The target was an HPt domain-containing protein from Sphingomonas: MAEFEARMAVLRERFAVRARGDAGLVEAHARNGDRSALRDLCHALAGTAGMFGFSALGDAAGAVEDAVDEGVAEVQLQHLVTQLLAEVQRLPQGR

The starting binder was an antibody Fv: VH: QVQLQQSGPELEKPGASVKISCKASGYDFAEYSMNWVKQSHGKSLEWIGLIFPLLGIISYNQKFRGKATLTVDKSSSTAYMDLLSLTSEDSAVYFCARLDIFLGNLDYWGSGTPVTVSS VL: DIELTQSPAIMSASPGEKVTMTCSASSSVSYIHWYQQKSGTSPKRWIYDTSNLDSGVPGRFSGSGSGNSYSLTISSVEAEDDATYYCQQYQILRMTFGSGTKVEIK

A model of the two together, with the target as the first chain:
């Protein structure tokens, strides 16, 4: 248990580094109106964030994914993207 | 010092199954995913899937669901891939390769296991 | 899934020539990684995170790009560069490879 938790702490730091890099891509897809790419990236984030103990990030990514699937208005989608980017900023600093 | 040692060549009949192995050494086996890649003669690389031992995560390329099954034995630091219901289309070289699941590049590769399915 | 299209499929070059090959992604990606595979051997990581040369890779190699478009350049090819080069992308838990660019050195 202690060894597992120490390994998980290292993995969480590495996840945070990767997620901060992906935040730039989230922003780019949203800015470019590439909803398909935005949806796919958020699907990957939602599927993995919870595994590493970042449930708020996972929920925010899932909300963006769901919003794209449901065809919500641009204003609502931008609010959800903003919330997702805020959750990324709350991750532990890496790198 | 990282090494991935794969099992030797296989010759099988259509309809059979084969299990190939990839024994890892020189690193903490549980902390990296093991990936499997197919290379048919004259064709590009196809990702089959990964298994991440620490959390028991398995992810497959949809094309290989039902064809490939990935397992590990943590005590021997060995990854396995079973190929089921072999056809001539399964004839290829199969590589194992190590991945840091966050960096996403395959830093060490096995030597490959040729599988030939007779027609 | 993200498709990676490599161009050209095959190229010939004489020692000393500059060669550039491309890898185009069907959707924007964060990074492209490159592998060198010589005939009869396993692929080897060559360039990772778009532009970082792996240990032991000669300085004549470089990688660049962003978004959908990436390239690998060899500033002055040498005989040992005769190989196939593959690009690869990774979304966590899923990856794809490009079709490869075979470089033949005269």
């Amino acid at each position: 248990m202690a060894e597992f938790e120490a390994r998980m702490a290292v993995l969480r730091e590495r996840f945070a580094v990767r997620a901060r890099g992906d935040a730039g891509l989230v922003e780019a897809h949203a800015r470019n109106g590439d909803r398909s790419a935005l949806r796919d990236l958020c699907h990957a984030l939602a599927g993995t964030a919870g595994m590493f103990g970042f449930s708020a990030l996972g929920d925010a990514a899932g909300a963006v994914e769901d919003a794209v699937d449901e065809g919500v208005a641009e204003v609502q989608l931008q609010h959800l993207v903003t919330q997702l980017l805020a959750e990324v900023q709350r991750l532990p600093q890496g790198r | 010092q990282v090494q991935l040692q794969q099992s030797g060549p296989e010759l099988e009949k259509p309809g059979a199954s084969v299990k190939i192995s990839c024994k890892a050494s020189g690193y903490d086996f549980a902390e990296y995913s093991m990936n499997w890649v197919k290379q048919s003669h004259g064709k590009s690389l196809e990702w089959i899937g990964l298994i991440f031992p620490l959390l028991g995560i398995i992810s497959y390329n949809q094309k290989f669901r039902g064809k490939a099954t990935l397992t590990v034995d943590k005590s021997s630091s060995t990854a396995y891939m079973d190929l089921l219901s072999l056809t001539s289309e399964d004839s290829a070289v199969y590589f194992c390769a190590r991945l840091d699941i966050f960096l996403g590049n395959l830093d060490y590769w096995g030597s490959g296991t040729p599988v030939t399915v007779s027609s | 899934d993200i498709e990676l299209t490599q161009s050209p499929a095959i190229m010939s070059a004489s020692p000393g020539e500059k060669v550039t090959m491309t890898c185009s992604a069907s959707s924007s990606v964060s990074y492209i990684h490159w592998y060198q595979q010589k005939s009869g051997t396993s692929p080897k990581r060559w360039i990772y995170d778009t532009s970082n040369l792996d240990s032991g890779v000669p300085g004549r190699f470089s990688g660049s790009g962003s978004g959908n478009s990436y390239s690998l350049t060899i500033s002055s090819v040498e005989a040992e560069d005769d190989a196939t080069y593959y690009c690869q992308q990774y979304q966590i838990l899923r990856m794809t490879f490009g079709s490869g660019t075979k470089v033949e050195i005269k």

The site was almost entirely helical. It offered a hydrophobic patch made of Phe4, Met8, Leu11, Phe15, Met51 and Phe52, bordered by Arg7, Arg14 and Arg18, with a more polar stretch around His29, Ser36 and Asp40. The heavy chain met the patch and the arginines, while the light chain's CDR-L3 lay against Phe15, Arg18 and Thr48.

Binder residues are marked VH or VL and numbered sequentially along each chain; unmarked residues belong to the target. All structures and binding outcomes here were computed, and none was measured.

The first variant was VH Leu54Ala + VL Ser28Arg. The leucine, in CDR-H2, had rested on Phe4 and Arg7, while the CDR-L1 serine only grazed Leu25 and His29. Predicted affinity was far lower than for the starting design. The model found no reliable placement for the binder. Lost hydrophobic surface or the added bulk and charge of arginine could each be responsible.

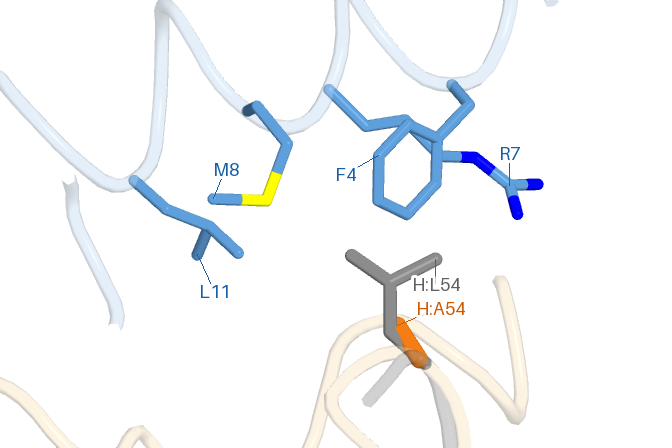
VH Leu54Ala laid onto the earlier pose near Phe4, Arg7, Met8 and Leu11, with the old side chain gray, the new one orange and target residues blue. Dashes in these pictures mark polar contacts in a single prediction; the text follows the consensus of the predictions, so the two can differ.

VL Asp54Ala changed a CDR-L2 residue that had no consistent contact with the target. The predicted effect was positive, and this variant became the running best. The alanine made no steady contact either, and VH Phe102 lost its packing on Leu11, so the contacts do not explain the gain.

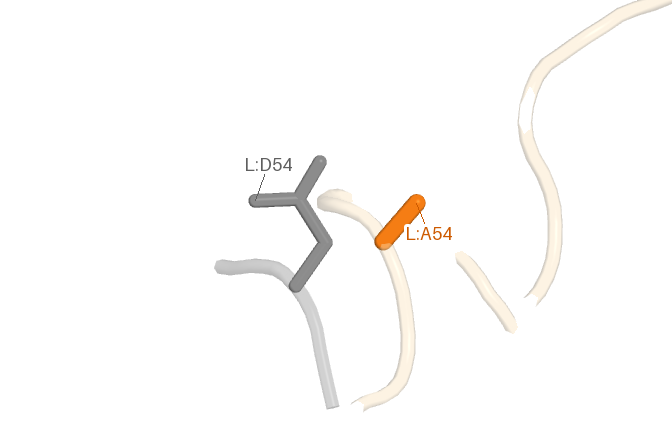
VL Asp54Ala, with no target residue near enough to draw.

Next came VH Leu55Ile, at a CDR-H2 position that sat against Met8 and Phe52. Predicted affinity was about the same, so the leucine stayed. Isoleucine kept those partners and reached Phe4, and VH Phe102 regained Leu11. This part of the patch apparently accepted either shape of aliphatic side chain.

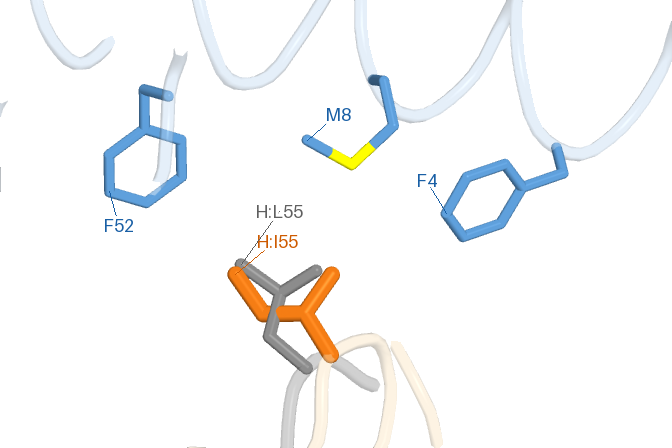
VH Leu55Ile beside Phe4, Met8 and Phe52.

VH Phe102Asp replaced the CDR-H3 ring that lay against Arg14, Phe15 and Phe52, at a residue that also made a backbone hydrogen bond to Arg18. By the model, the variant was much less likely to bind. No dependable complex emerged. Despite the nearby arginines, a small charged group was probably a poor substitute for a ring on this nonpolar surface.

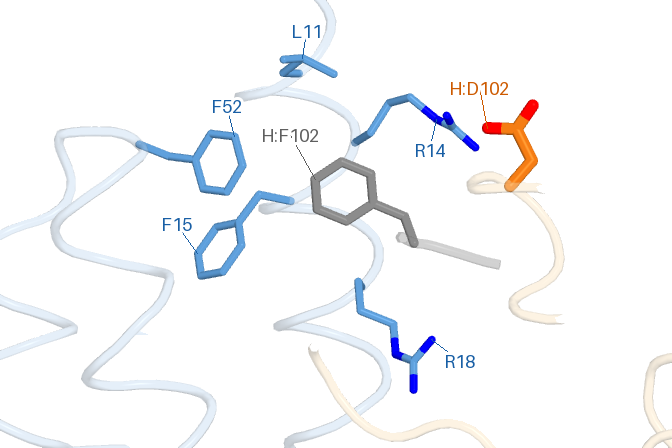
VH Phe102Asp laid onto the earlier pose among Leu11, Arg14, Phe15, Arg18 and Phe52.

Also in CDR-H3, VH Asp100Asn altered the residue that formed a salt bridge with Arg14. This was predicted to weaken binding greatly. The binder's position became uncertain. Asparagine is nearly the same size as aspartate but neutral, which suggests that the negative charge itself mattered.

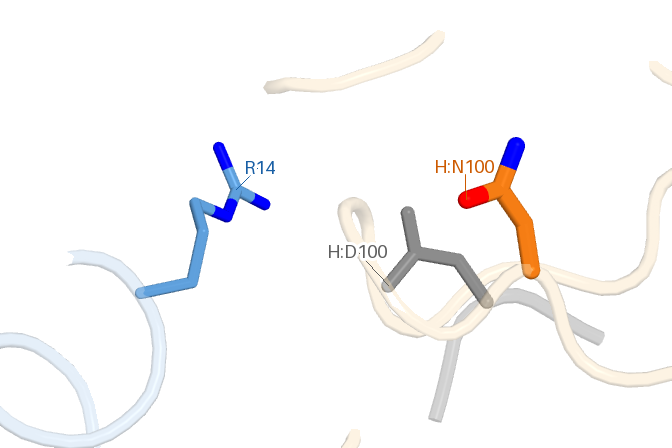
VH Asp100Asn next to Arg14.

VH Phe52Tyr + Leu54Asp changed two CDR-H2 residues that both touched Leu11, with the leucine also meeting Arg7. The predicted effect was strongly negative. Again the model could not settle on a complex. Both changes brought polar groups to a hydrophobic surface, where shedding water is costly, though their shares of the loss could not be separated.

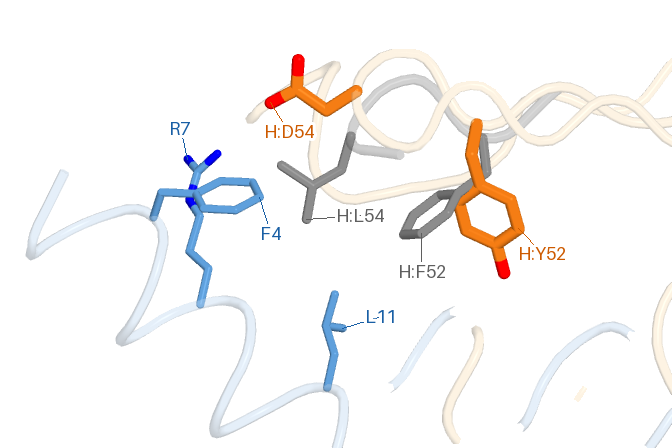
VH Phe52Tyr + Leu54Asp laid onto the earlier pose by Phe4, Arg7 and Leu11.

VL Ser28Gly removed a side chain that only brushed Leu25, His29 and Asn32. Predicted affinity was higher, and the change joined VL Asp54Ala in the running best. The binder shifted, leaving the glycine in faint contact with Asp40. VH Asp28 and VH Ala30 now packed on Arg7, and VH Glu31 traded its Arg7 salt bridge for a backbone hydrogen bond to Arg14. VH Ile57 left Met51, and VL Ser27 lost a hydrogen bond to Asp34. Glycine's small size and flexibility may have let the whole Fv seat differently.

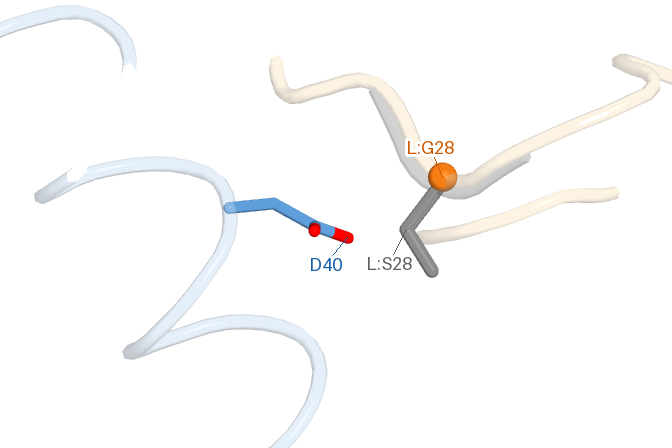
VL Ser28Gly near Asp40, with the old binder laid onto the new pose.

In CDR-H1, VH Asp28Ile replaced an aspartate that both packed on Arg7 and formed a salt bridge with it. The variant was far less likely to bind, by the model. Isoleucine hardly reached Arg7, and the binder moved. VH Glu31 returned to pairing with Arg7, but VH Ala30 and VH Tyr32 came off Arg7 and Arg14, respectively. The acid had probably helped anchor this loop.

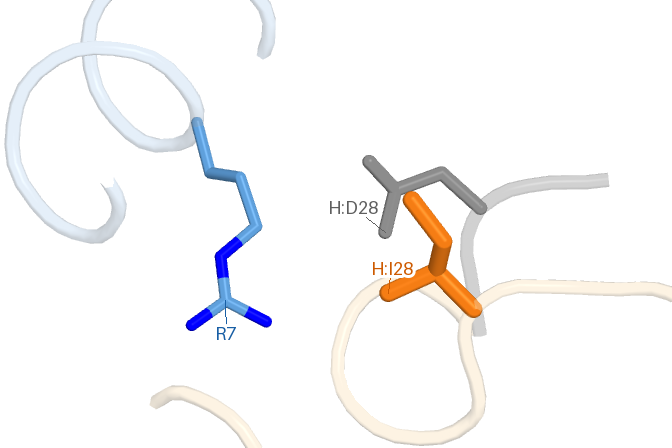
VH Asp28Ile beside Arg7.

VH Leu103Arg changed a CDR-H3 residue that lay along Arg18 and made a backbone hydrogen bond to it. Its predicted effect was negative. The new arginine still packed on Arg18, but the hydrogen bond was gone and two positive charges now sat close together. Their repulsion was the likely cost.

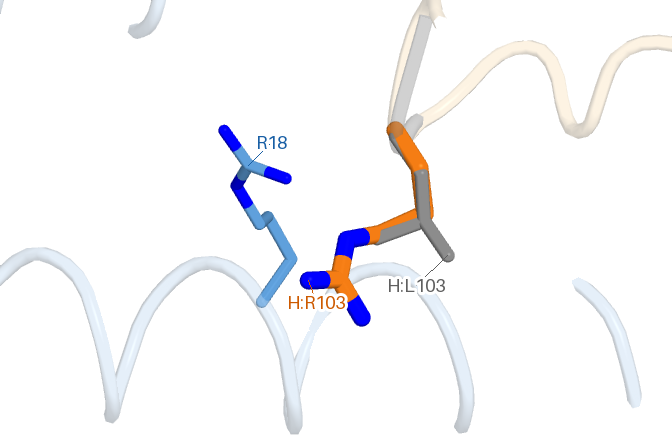
VH Leu103Arg alongside Arg18.

In VH Asp28Thr + Ile57Val, the aspartate had been paired with Arg7 and the isoleucine had rested on Phe52. Predicted affinity was much lower. The binder shifted, with threonine scarcely meeting Arg7 and valine lying on Met51. CDR-H1 lost the same contacts as with VH Asp28Ile, pointing again to the missing charge, although the valine may have contributed.

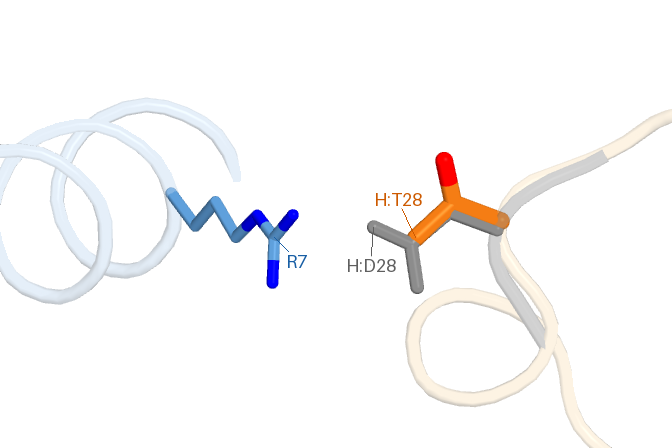
VH Asp28Thr near Arg7, with the old binder laid onto the new pose.

VH Phe52Leu + Leu103Val shrank the side chains that covered Leu11 and Arg18, respectively. The pair was predicted to weaken binding sharply. Each replacement only skimmed its former partner, the hydrogen bond from VH position 103 disappeared, and the binder slid so that VH Asp28 and VH Ala30 no longer packed on Arg7. Hydrophobic character seemed insufficient without the reach to fill the space.

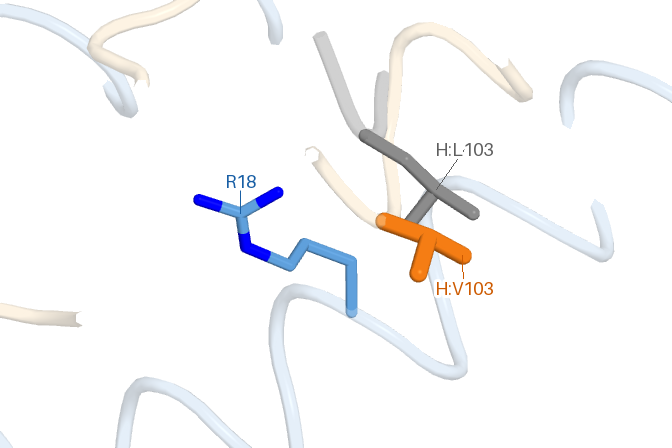
VH Leu103Val next to Arg18.

VH Phe52Ala, made alone, cut the ring that sat on Leu11 back to a methyl group. By the model, binding became much less likely. The Fv had no trustworthy placement on the target. The ring probably supplied needed coverage of Leu11, and may also have supported the surrounding loops.

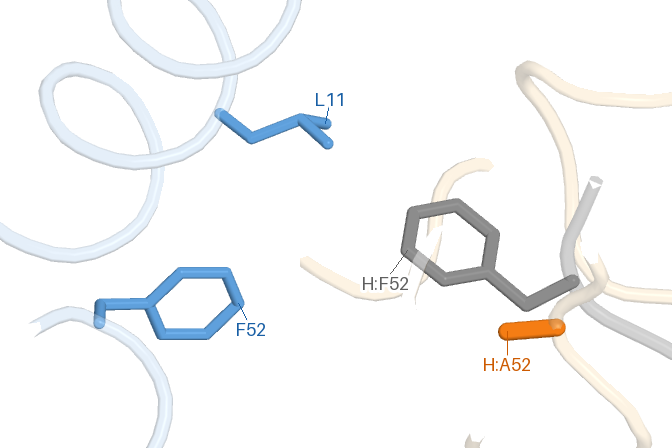
VH Phe52Ala near the target's Leu11 and Phe52.

VH Phe102Ser changed a residue that, in the running best, touched Leu11, Arg14, Phe15, Arg18, Thr48 and Phe52. The predicted effect was large and negative. In a shifted complex, serine met only Arg14 and Val17 and lacked the backbone hydrogen bond to Arg18, while CDR-H1 lost packing on Arg7 and Arg14. A small polar side chain seemed unable to hold the loop on the patch.

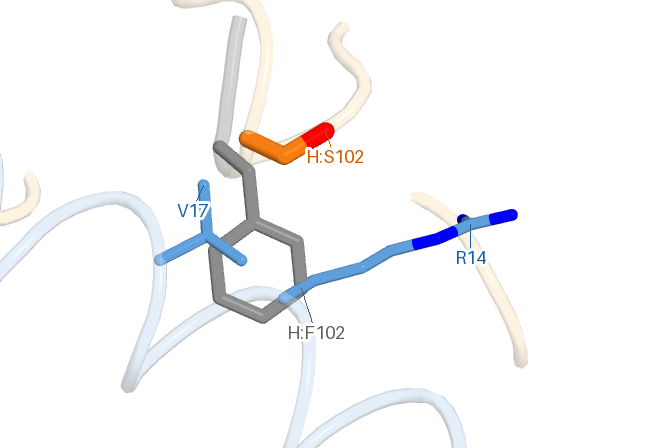
VH Phe102Ser by Arg14 and Val17, with the old binder laid onto the new pose.

On the light chain, VL Ser30Leu enlarged a CDR-L1 residue that lightly touched Asp40 and Leu41. Predicted affinity came out far lower. Leucine made only glancing contact with Arg18, Asp22 and Leu25, and packing was lost between VH Asp28 and Arg7 and between VH Ile57 and Phe52. Its bulk may have fitted this partly polar edge badly, though the contacts leave the size of the drop unexplained.

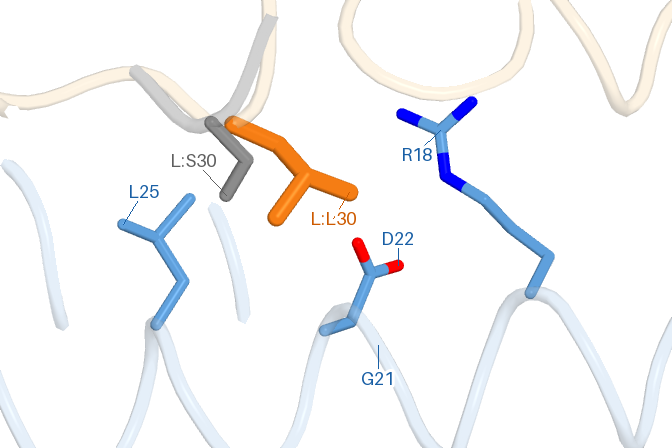
VL Ser30Leu near Arg18, Asp22 and Leu25, with the old binder laid onto the new pose.

VH Phe102Tyr + Leu103Phe changed both the ring on the hydrophobic patch and its neighbor along Arg18. Together they were predicted to weaken binding greatly. Both kept their backbone hydrogen bonds to Arg18, and tyrosine still met Phe15, Arg18 and Phe52, but it lost Leu11, Arg14 and Thr48. Either the added hydroxyl or the larger neighbor could have disturbed a close fit.

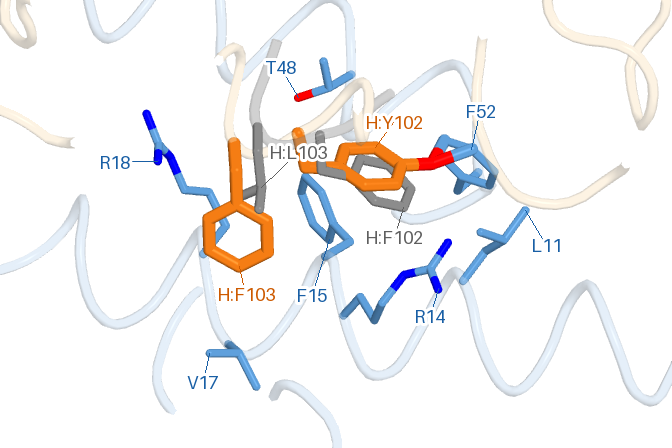
VH Phe102Tyr + Leu103Phe among Leu11, Arg14, Phe15, Arg18, Thr48 and Phe52.

VH Leu55Thr + Phe102Ser combined a change at the leucine touching Phe4, Met8 and Phe52 with removal of the CDR-H3 ring from the patch. This variant was much less likely to bind, by the model. The binder moved, threonine kept Phe4 and Met8 but lost Phe52, and serine again lay by Arg14 and Val17, this time retaining the Arg18 hydrogen bond. Since the serine alone had carried a large predicted cost, little could be learned about the threonine.

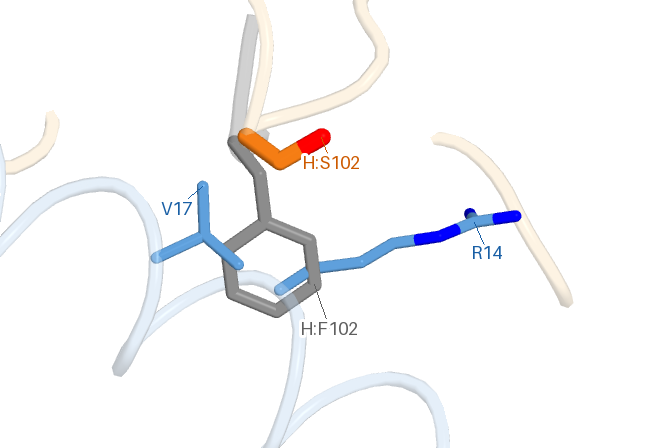
VH Phe102Ser near Arg14 and Val17, with the old binder laid onto the new pose.

In VH Ala30Leu + VL Gln91Asn, the alanine had packed on Arg7, while the CDR-L3 glutamine only brushed His43. Predicted affinity was far higher, and both changes entered the running best. Leucine stayed on Arg7. Asparagine packed on Ala44 and hydrogen-bonded to Asp40 and to the backbones of Asp40 and Ala44. In CDR-L1, VL Gly28 gained a backbone hydrogen bond to Ser36 and VL Ser30 bonded to His29, though some packing on Met8, Met51 and Phe52 was lost elsewhere. The shorter amide may have let the light chain settle against the polar stretch, but neither change was tested alone.

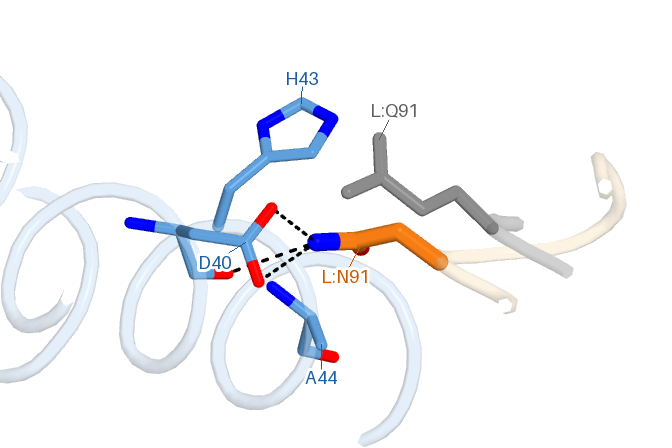
VL Gln91Asn beside Asp40, His43 and Ala44.

VH Phe102Gln + VL Val29Gly replaced the ring on the patch and a CDR-L1 valine that grazed His29, Ala37 and Asp40. The predicted effect was strongly negative, so the running best stood. Glutamine touched only Arg14 and Val17, much as serine had, and glycine faintly met Leu25, His29 and Leu41. The light chain's hydrogen bonds to Ser36, His29 and the Asp40 backbone vanished. Losing the ring could account for the drop, though glycine may also have loosened CDR-L1.

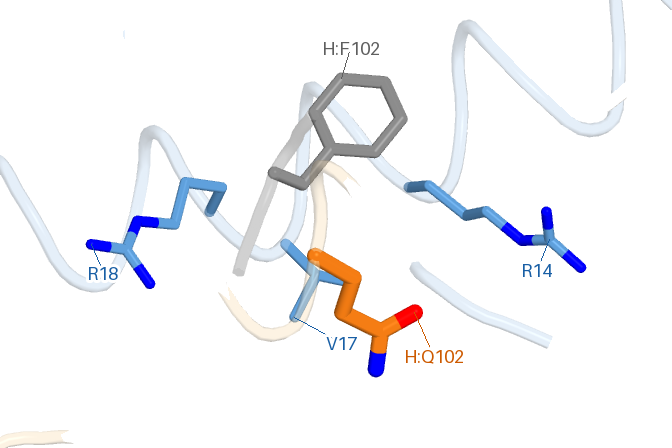
VH Phe102Gln near Arg14, Val17 and Arg18, with the old binder laid onto the new pose.

The best design overall carried VH Ala30Leu + VL Ser28Gly + VL Asp54Ala + VL Gln91Asn. It had a confidently modelled interface and a far higher predicted affinity than the start: VH: QVQLQQSGPELEKPGASVKISCKASGYDFLEYSMNWVKQSHGKSLEWIGLIFPLLGIISYNQKFRGKATLTVDKSSSTAYMDLLSLTSEDSAVYFCARLDIFLGNLDYWGSGTPVTVSS VL: DIELTQSPAIMSASPGEKVTMTCSASSGVSYIHWYQQKSGTSPKRWIYDTSNLASGVPGRFSGSGSGNSYSLTISSVEAEDDATYYCQQYNILRMTFGSGTKVEIK

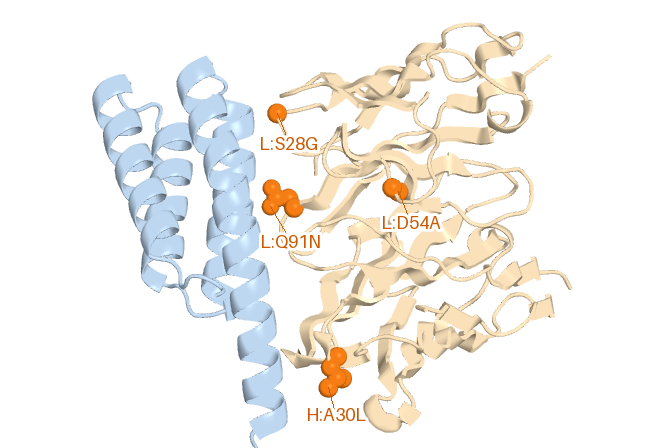
The final complex, with the target pale blue, the binder pale orange and the side chains that differ from the start as orange spheres.

The predictions favored a hydrophobic core ringed by partners for the target's arginines. The core wanted phenylalanine at VH 102 across Leu11, Phe15 and Phe52, and another at VH 52 on Leu11. Leucine or isoleucine suited VH 55, and leucine at VH 54 appeared worth keeping, although it was only changed in pairs. Around that core, the model preferred aspartate at VH 28 for Arg7 and at VH 100 for Arg14, with leucine at VH 103 along Arg18. In the best design, VL Asp49 also formed a salt bridge with Arg18.

On the polar side, the predictions favored compact residues: glycine at VL 28, serine at VL 30, and asparagine at VL 91 bonding to Asp40 and Ala44, the last supported only together with VH Leu30 on Arg7. Away from the interface, they preferred alanine at VL 54, for no evident reason. They argued against shrinking either phenylalanine, bringing polar groups onto the patch, neutralizing the two heavy-chain aspartates, placing a positive charge beside Arg18, or adding bulk to CDR-L1.